The starting design was a nanobody of 126 residues, modelled against an unannotated protein from Actinomycetes, or possibly one domain of it. All three of its CDR loops lay against a largely helical face of the target.

Target sequence: MHQTSQDLPPQVGVVVAYSGADDETARSVAMHISFADPLYLAREDVPADEVEKERQIVTEITRQEGKPEAQIDKIVEGRLSAFYKQVALLEQDYARDDKQKVSKVLSDAGLKVSGFARFKVGA

Starting nanobody: QVQLQESGGGLVMTGGSLRLSCAVSGRSVGRLRVAWFRQAPGKEREFVSGMYFLSGETYSADSVKDRFTISRDKTKNTVYLQMNSLKPEDTAVYYCAAIRYPFFGAILEPRGMDYWGQGTQVTVSS

The two are predicted to dock like this:
């Protein structure tokens, strides 16, 4: 298992734990993490109570947009997909090329990420 | 710490267009939900349009959804509000606001936002 560390302005450090040989791609993914600030690796890692809180929020938004009541549940489930893309690394669009998922970038490079940490430097 | 700075307000004729910009700086901008609010004289701040900055998913108040479009440029860390077909009732101070996940609030309400810009005046004349 390999790790990489990236310091970026403002002072943010990223460490990625991964297997595979493509260290340059791993470093680029660390830069993505610094920008995108995911909280979780996979969607399965998101706590159920946070998913439910988000569901309630997007349900309220969808009603406020005047969407038909019969369509709300389907619209809400679709919007939960966007929430996972916000917070889970493997669901995110890649910051360098948003036509690719981070998960595909990793698989194409022969990399498997087992974890990461993002932290403030100097506090 | 997140800083927001609005620009692009001004005086415009009924039926005209303006584009507001909100420059976003600071840490963790990728996890932001960014929203525009507006406050007409004597009224409460009201939600106009918002988005997840990273995914690009957008939400808009029913009253403006056909005329206003929120967007962003990830390379410039900037959120935009394109306002078309402006009416005198759109006259207000427009505020850019943001909240960072996981701190959830009522994102359609001002009290759900953690960060605010100083506002930019939009005046729509007859």
């Amino acid at each position: 298992m390999h790790q990489t560390s990236q310091d970026l302005p403002p002072q943010v450090g990223v460490v990625v734990a991964y297997s595979g040989a493509d260290d340059e791609t791993a470093r680029s993914v660390a830069m993505h993490i610094s920008f995108a600030d995911p909280l979780y690796l996979a969607r399965e890692d998101v706590p159920a109570d946070e998913v439910e809180k988000e569901r309630q929020i997007v349900t309220e938004i969808t009603r406020q947009e005047g969407k038909p009541e019969a369509q709300i549940d389907k619209i809400v489930e679709g919007r939960l997909s966007a929430f996972y893309k916000q917070v889970a690394l493997l669901e995110q669009d890649y910051a360098r090329d948003d036509k690719q998922k981070v998960s595909k970038v990793l698989s194409d490079a022969g990399l498997k990420v087992s974890g990461f940490a993002r932290f403030k430097v100097g506090a | 710490q997140v800083q927001l700075q609005e620009s692009g307000g001004g005086l415009v004729m009924t039926g005209g267009s303006l584009r507001l910009s909100c420059a976003v700086s600071g840490r963790s901008v990728g996890r932001l939900r960014v929203a525009w609010f507006r406050q007409a004289p004597g009224k409460e701040r009201e939600f106009v349009s918002g988005m997840y900055f990273l995914s690009g998913e957008t939400y808009s108040a029913d009253s403006v959804k056909d005329r206003f479009t929120i967007s962003r440029d990830k390379t410039k860390n900037t959120v935009y509000l394109q306002m078309n077909s402006l009416k005198p009732e759109d006259t207000a101070v427009y505020y850019c606001a943001a909240i960072r996940y996981p701190f959830f609030g009522a994102i359609l309400e001002p009290r759900g936002m953690d960060y605010w810009g100083q506002g930019t005046q939009v005046t729509v004349s007859s």

Every structure and outcome here was computed, and none comes from a binding experiment. Residues are numbered sequentially along each chain, without an antibody numbering scheme.

In CDR1, Arg31 and Arg33 formed salt bridges with the target's Asp37 and Glu54, and the backbone of Gly30 hydrogen-bonded to target Phe35 and Gln86. In CDR2, Tyr52 hydrogen-bonded to target Glu54, Leu54 rested against target Phe35, Ala36 and Gln92, and Glu57 paired with target Arg79. From CDR3, Tyr101 lay among target Leu39, Phe83 and Val87, while Phe104, Ile107 and Leu108 covered the helix bearing target Ile57 and Ile61. Each variant was built on the parent sequence, meaning the highest-ranked design at that point, and compared with it.

The first variant combined Gly30→Leu and Arg33→Lys in CDR1, and it ranked far lower. Both the glycine's backbone hydrogen bonds and the arginine's salt bridge to target Glu54 were in question, since the model could no longer place the nanobody reliably. Leucine may have crowded a close backbone approach, or lysine may have matched the carboxylate less well, but the two effects could not be separated.

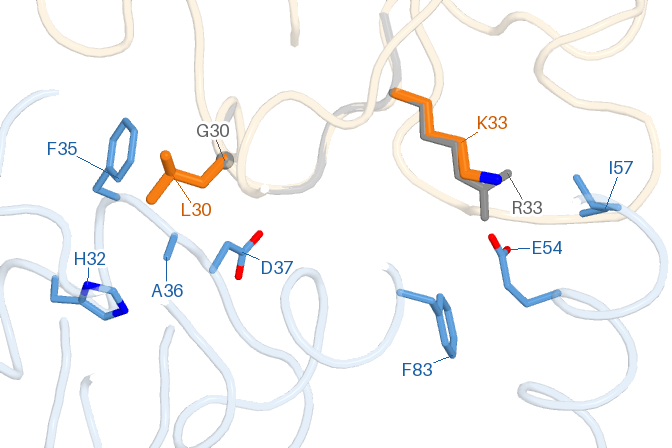
Gly30→Leu and Arg33→Lys, overlaid on the parent's pose near target Phe35, Asp37 and Glu54, with old side chains in gray, new ones in orange and target residues in blue. Here and below, any dashes link polar atoms that lie close in one sampled model; the text goes by what most predictions agree on, which may be fewer bonds.

Met113→Leu, in CDR3, came out ahead in the prediction. Neither side chain kept up any contact with the target, so the interface did not explain the gain. Leucine is less flexible than methionine and may have steadied the base of the loop. The swap entered the parent sequence.

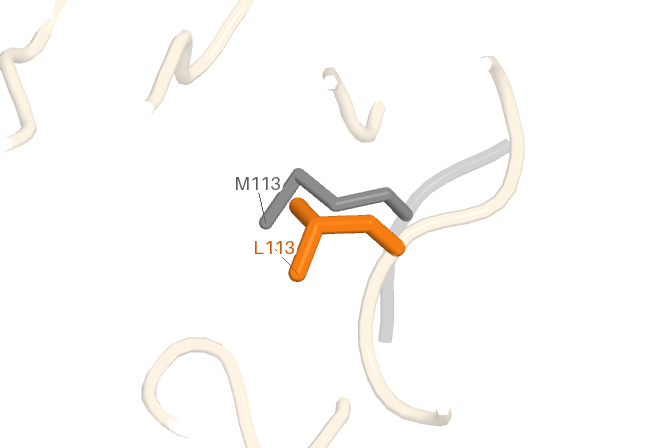
Met113→Leu, with no target residue near enough to be drawn.

With Tyr52→Phe in CDR2, predicted binding was much weaker. The tyrosine had hydrogen-bonded to target Glu54 and leaned against Glu54, Phe83 and Gln86, whereas phenylalanine kept only Gln86. The binder's Leu54 also came away from target Phe35 and Ala36, although its Glu57 lay closer against target Arg79. An aromatic ring at this site may have needed its hydroxyl to sit well beside the acidic residue.

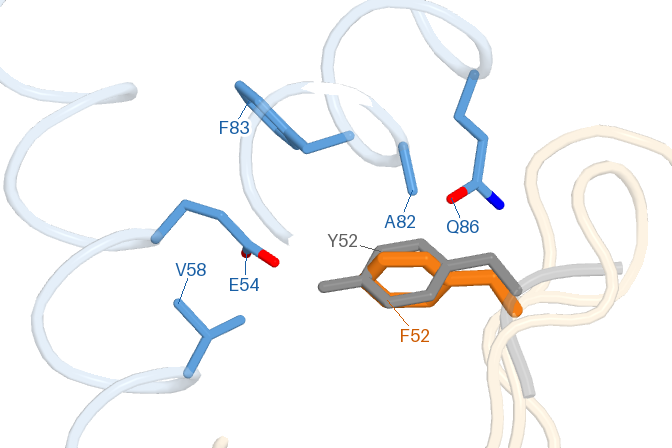
Tyr52→Phe beside target Glu54, Phe83 and Gln86.

Pairing Tyr52→Phe with Pro102→Ala in CDR3 gave a variant that ranked far below the parent sequence. The proline had only grazed target Leu39, and the new complex was too uncertain for its contacts to be read. Because the phenylalanine swap was costly alone, little could be learned about alanine except that it brought no rescue.

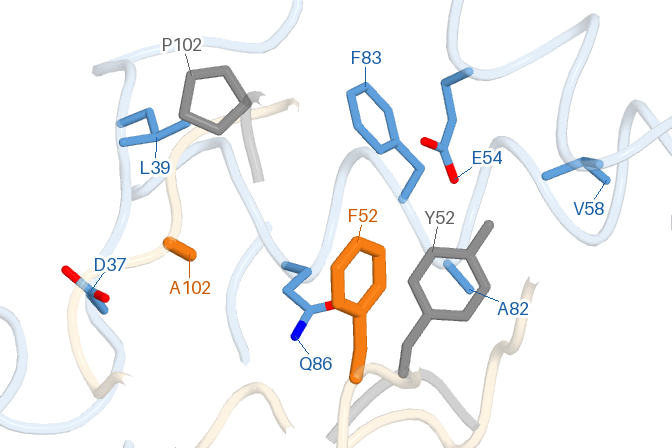
Tyr52→Phe and Pro102→Ala, with target Asp37, Leu39, Glu54 and Phe83.

Tyr52→Phe together with Arg100→Gly, also in CDR3, came out far behind. Here the phenylalanine lay against target Ala82, Phe83 and Gln86, but had no hydrogen bond to Glu54. Glycine gave up the salt bridge that Arg100 made with target Asp37 in the parent, and the binder's Ser55 left target Ala82. The glycine's share of the loss was unknown.

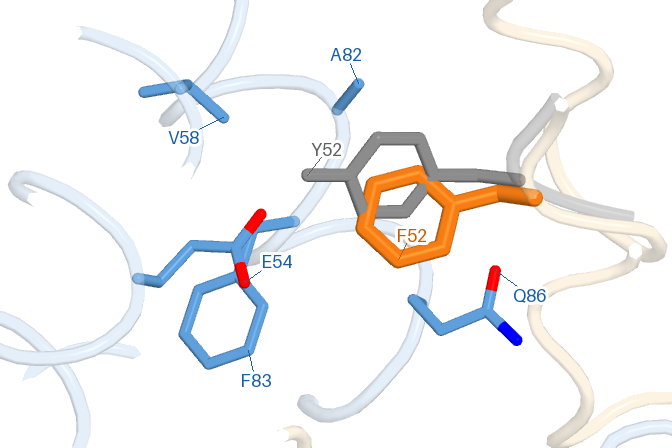
Tyr52→Phe among target Glu54, Ala82, Phe83 and Gln86.

The single CDR2 swap Phe53→Asn made predicted binding much weaker. The phenylalanine had merely brushed target Gln86, yet with asparagine no dependable binding mode emerged. So light a contact did not account for the result, and the ring may instead have supported the nanobody's own loop structure.

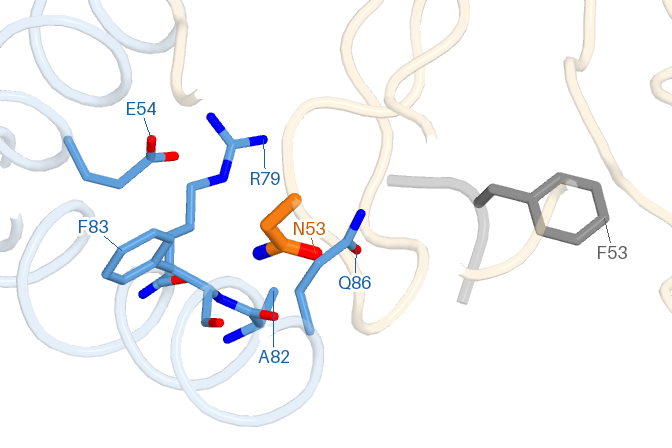
Phe53→Asn, overlaid on the parent's pose near target Ala82, Phe83 and Gln86.

Arg100→Tyr ranked much lower. The salt bridge to target Asp37 disappeared, and tyrosine found no lasting partner. The binder's Ser28 gained a hydrogen bond to target Arg118, but its Arg31 lost one to the Asp37 backbone, and its Tyr52 and Tyr101 parted from target Phe83 and Leu39, respectively. Both replacements tried at position 100 were neutral, which suggested that positive charge near Asp37 helped seat the surrounding loops.

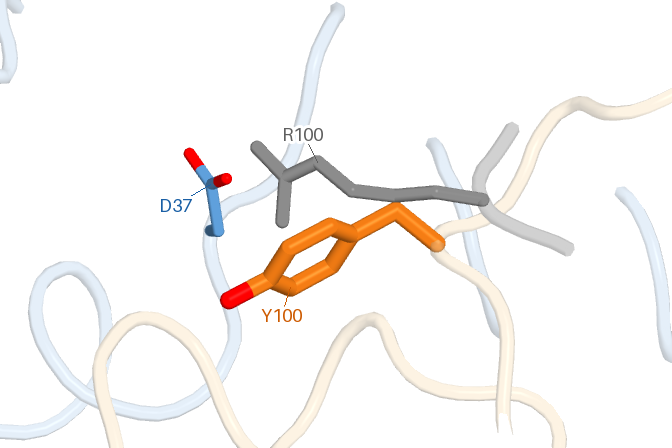
Arg100→Tyr near target Asp37.

A variant carrying Arg31→Gln and Glu57→Leu fell far behind in the prediction. The arginine had lain along target Asp37 and Leu39, binding the aspartate through both its charge and its backbone, and the glutamate had paired with target Arg79. Neither replacement could form a salt bridge, and the model settled on no clear arrangement. Lost charge pairing was a plausible cause, though neither swap was isolated.

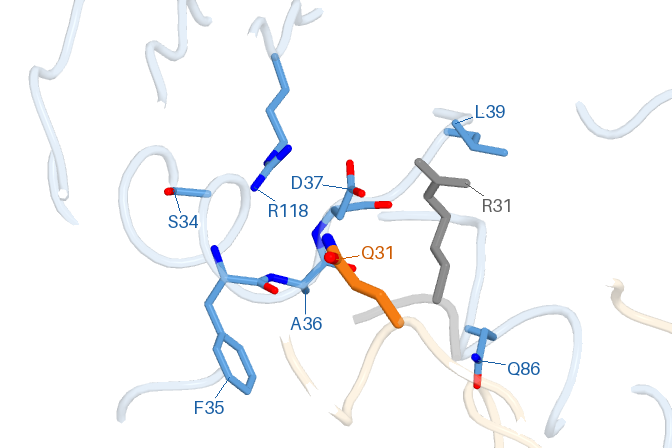
Arg31→Gln, overlaid on the parent's pose beside target Asp37 and Leu39.

For Tyr52→Phe with Ser55→Tyr, both in CDR2, predicted binding was far weaker. The small serine had sat against target Ala82 and Lys85, and the variant's placement was unreliable. A tyrosine may have been too large so close to that helix, but Phe52 could have explained the drop by itself.

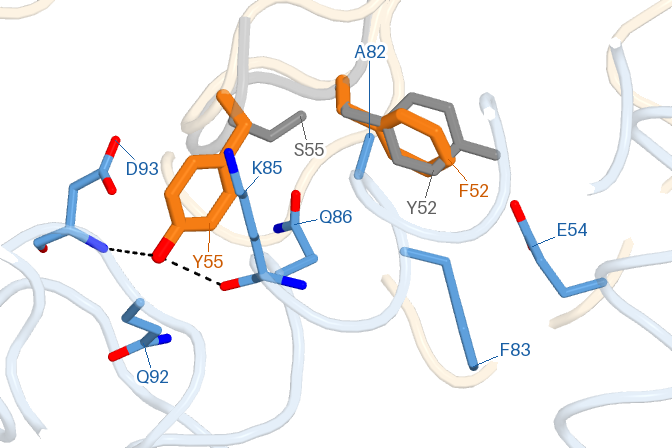
Tyr52→Phe and Ser55→Tyr, with target Glu54, Ala82, Lys85 and Gln86.

The CDR3 swaps Tyr101→Phe and Glu109→Ser together ranked higher. Tyr101 had hydrogen-bonded to target Glu50 and touched Leu39, Phe83 and Val87. Phenylalanine gave up Glu50 and Leu39, kept Phe83 and Val87, and reached Glu54 and Gln86. In CDR2, the backbones of Leu54 and Ser55 gained hydrogen bonds to target Gln86, and Ser55 also bonded to the backbone of target Ala82.

Without its hydroxyl, the ring may have settled better into this nonpolar patch. Position 109 stayed clear of the target, but removing an acid near an acidic surface could also have helped, so the credit belonged to the pair. Both swaps were carried forward.

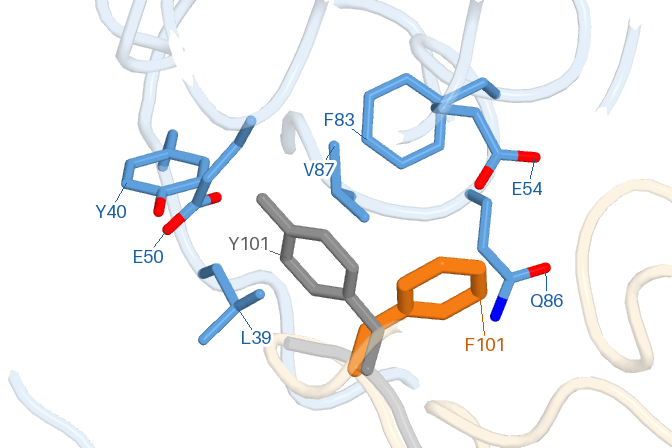
Tyr101→Phe among target Glu50, Glu54, Phe83, Gln86 and Val87.

Ser55→Thr with Leu108→Glu came out well behind the updated parent sequence, by a large margin. The serine had fitted closely against target Ala82, Lys85 and Gln86, and the leucine against target Glu60, Ile61 and Gln64. No trustworthy complex was obtained. Threonine's extra methyl group may have crowded the helix, while glutamate would have put negative charge beside Glu60 and removed a nonpolar cover from Ile61.

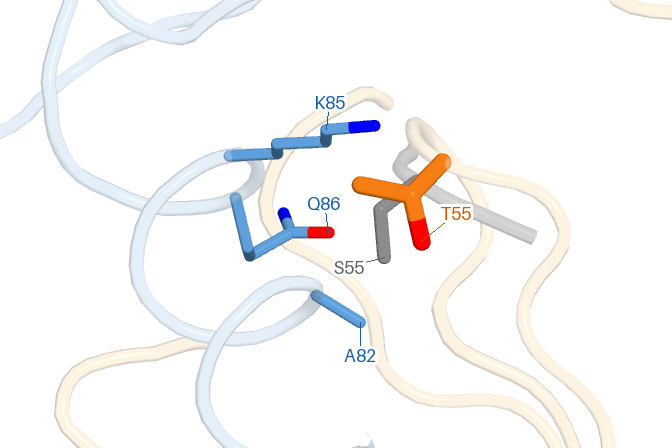
Ser55→Thr beside target Ala82, Lys85 and Gln86.

With Tyr52→Leu in CDR2 and Ile107→Val in CDR3, predicted binding was stronger. Leucine kept the contacts with target Ala82 and Gln86, but lost Phe83 and the hydrogen bond to Glu54. Where isoleucine had rested on target Ile61, valine only skimmed Ile57 and Ile61. The binder's Arg31 and Ser55 also lost their hydrogen bonds to the target backbone, and Ser55 left target Lys85.

These thinner contacts did not explain the improvement, and neither swap was tested alone. The result did show that a hydrogen bond from position 52 was dispensable in this background. Perhaps the smaller leucine fitted where an unanchored aromatic ring had not. Both swaps joined the parent sequence.

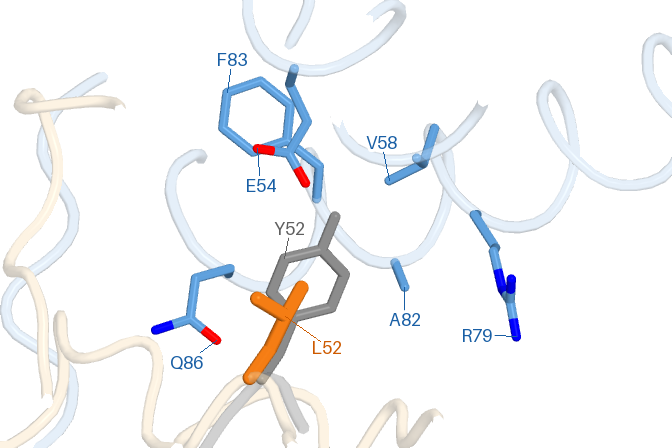
Tyr52→Leu, with target Glu54, Ala82, Phe83 and Gln86.

Glu57→Ser, combined with the reversion Phe101→Tyr, ranked far lower. Serine lost the salt bridge to target Arg79 and was left at the fringe of Arg79 and Ala82. Tyrosine held target Phe83 and Val87 but not Gln86, and the binder's Phe104 drew away from target Glu54. Either the missing charge or the restored hydroxyl could have been responsible.

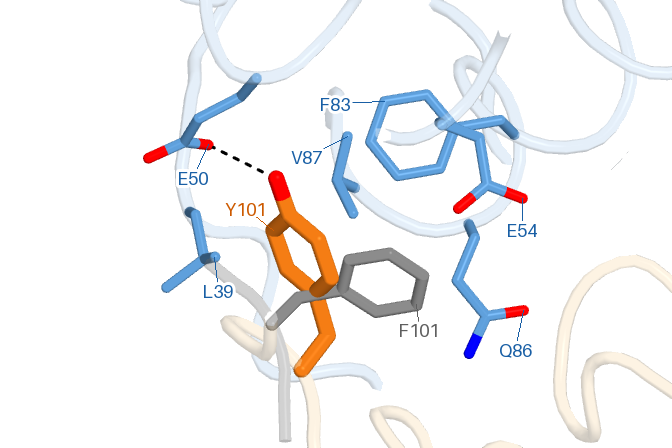
Phe101→Tyr near target Glu50, Phe83, Gln86 and Val87.

Predicted binding dropped sharply for Tyr59→Leu in CDR2 with Phe104→Arg in CDR3. The phenylalanine had spread across target Glu50, Lys53, Glu54, Ile57 and Phe83, whereas arginine engaged nothing consistently. The nanobody docked differently, with position 59 touching target Glu65 in place of Ile61. Despite the nearby acids, this site seemed to suit a broad nonpolar ring better than a positive charge, although the second swap clouded that reading.

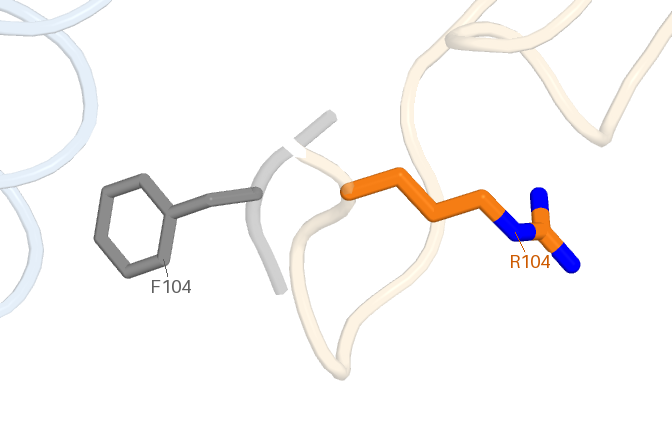
Phe104→Arg, with the parent overlaid on the variant's pose and no target residue near enough to be drawn.

Phe101→Ile, made alone, came out far behind in the prediction. Isoleucine retained target Phe83 but lost Gln86 and Val87, and the binder's Phe104 slipped off target Glu54 and Phe83. A salt bridge gained between framework Lys74 and target Asp98 did not compensate. Hydrophobicity was evidently insufficient, and the ring's reach and flat shape probably helped position Phe104 as well.

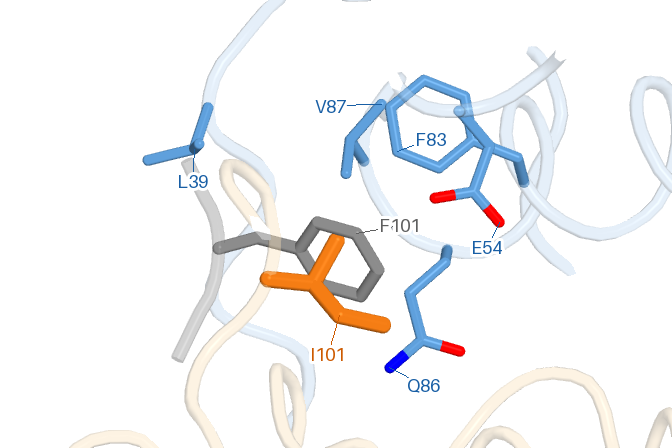
Phe101→Ile beside target Phe83, Gln86 and Val87.

The variant with Phe53→Leu and Phe101→Leu ranked much lower. Its position on the target was unresolved, so neither the light touch of Phe53 on target Gln86 nor the fuller contacts of Phe101 could be traced in the leucines. The result agreed with the earlier losses on removing either ring, without showing which mattered more.

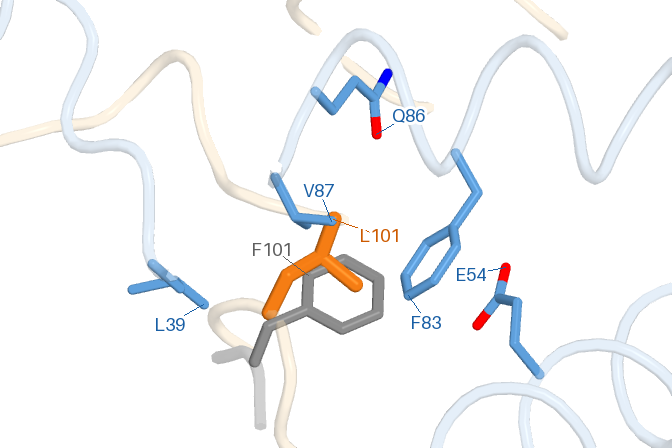
Phe101→Leu near target Phe83, Gln86 and Val87.

Glu57→Ile left predicted binding far weaker. The glutamate had paired with target Arg79 and lain against Ala82, and with isoleucine the model found no convincing fit. This swap isolated position 57, where the variants carrying leucine and serine had also fallen. All three lacked the negative charge, pointing to the salt bridge as the likely requirement.

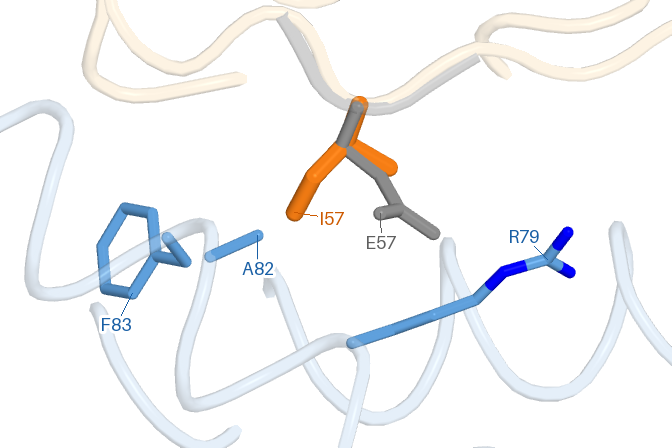
Glu57→Ile, overlaid on the parent's pose near target Arg79, Ala82 and Phe83.

The best design overall carried Tyr52→Leu, Tyr101→Phe, Ile107→Val, Glu109→Ser and Met113→Leu. It ranked far higher than the starting nanobody, and its interface was predicted with confidence.

Final nanobody: QVQLQESGGGLVMTGGSLRLSCAVSGRSVGRLRVAWFRQAPGKEREFVSGMLFLSGETYSADSVKDRFTISRDKTKNTVYLQMNSLKPEDTAVYYCAAIRFPFFGAVLSPRGLDYWGQGTQVTVSS

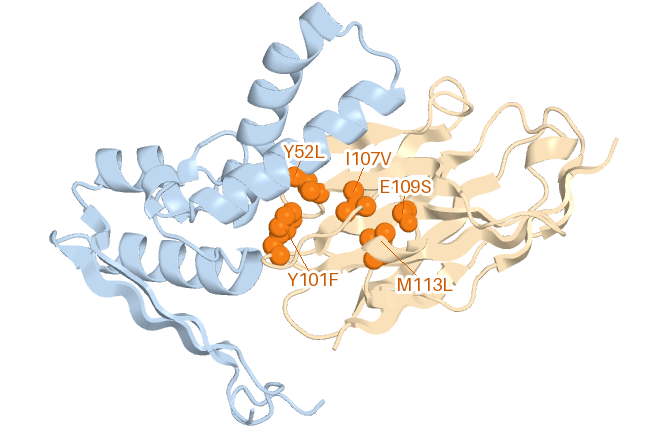
The final complex, with the target in pale blue, the binder in pale orange and side chains that differ from the start as orange spheres.

Overall, the predictions favored a nonpolar core ringed by matched charges. In the core they favored phenylalanine at binder position 101, against target Phe83, Gln86 and Val87, and at 104, across target Ile57 and Phe83. Leu54 covered target Phe35 and Ala36, and Leu108 covered target Ile61. Target Gln86 was met by the backbone at binder positions 30, 54 and 55, where glycine at 30 and serine at 55 left room for a close approach. At the rim, the best-supported need was an acid at binder position 57 facing target Arg79, with Arg31 and Arg33 retained opposite target Asp37 and Glu54.

Away from the main contacts, the predictions favored leucine at 113 and keeping Phe53 and Arg100, although neither of those two held a firm contact in the final model. Leu52, Val107 and Ser109 were supported only as members of pairs. The clearest swaps to avoid were phenylalanine at 52, asparagine at 53, tyrosine at 100 and isoleucine at 57 or 101. Paired swaps also cautioned, less firmly, against adding bulk at 30 or 55 and against charge at 104 or 108.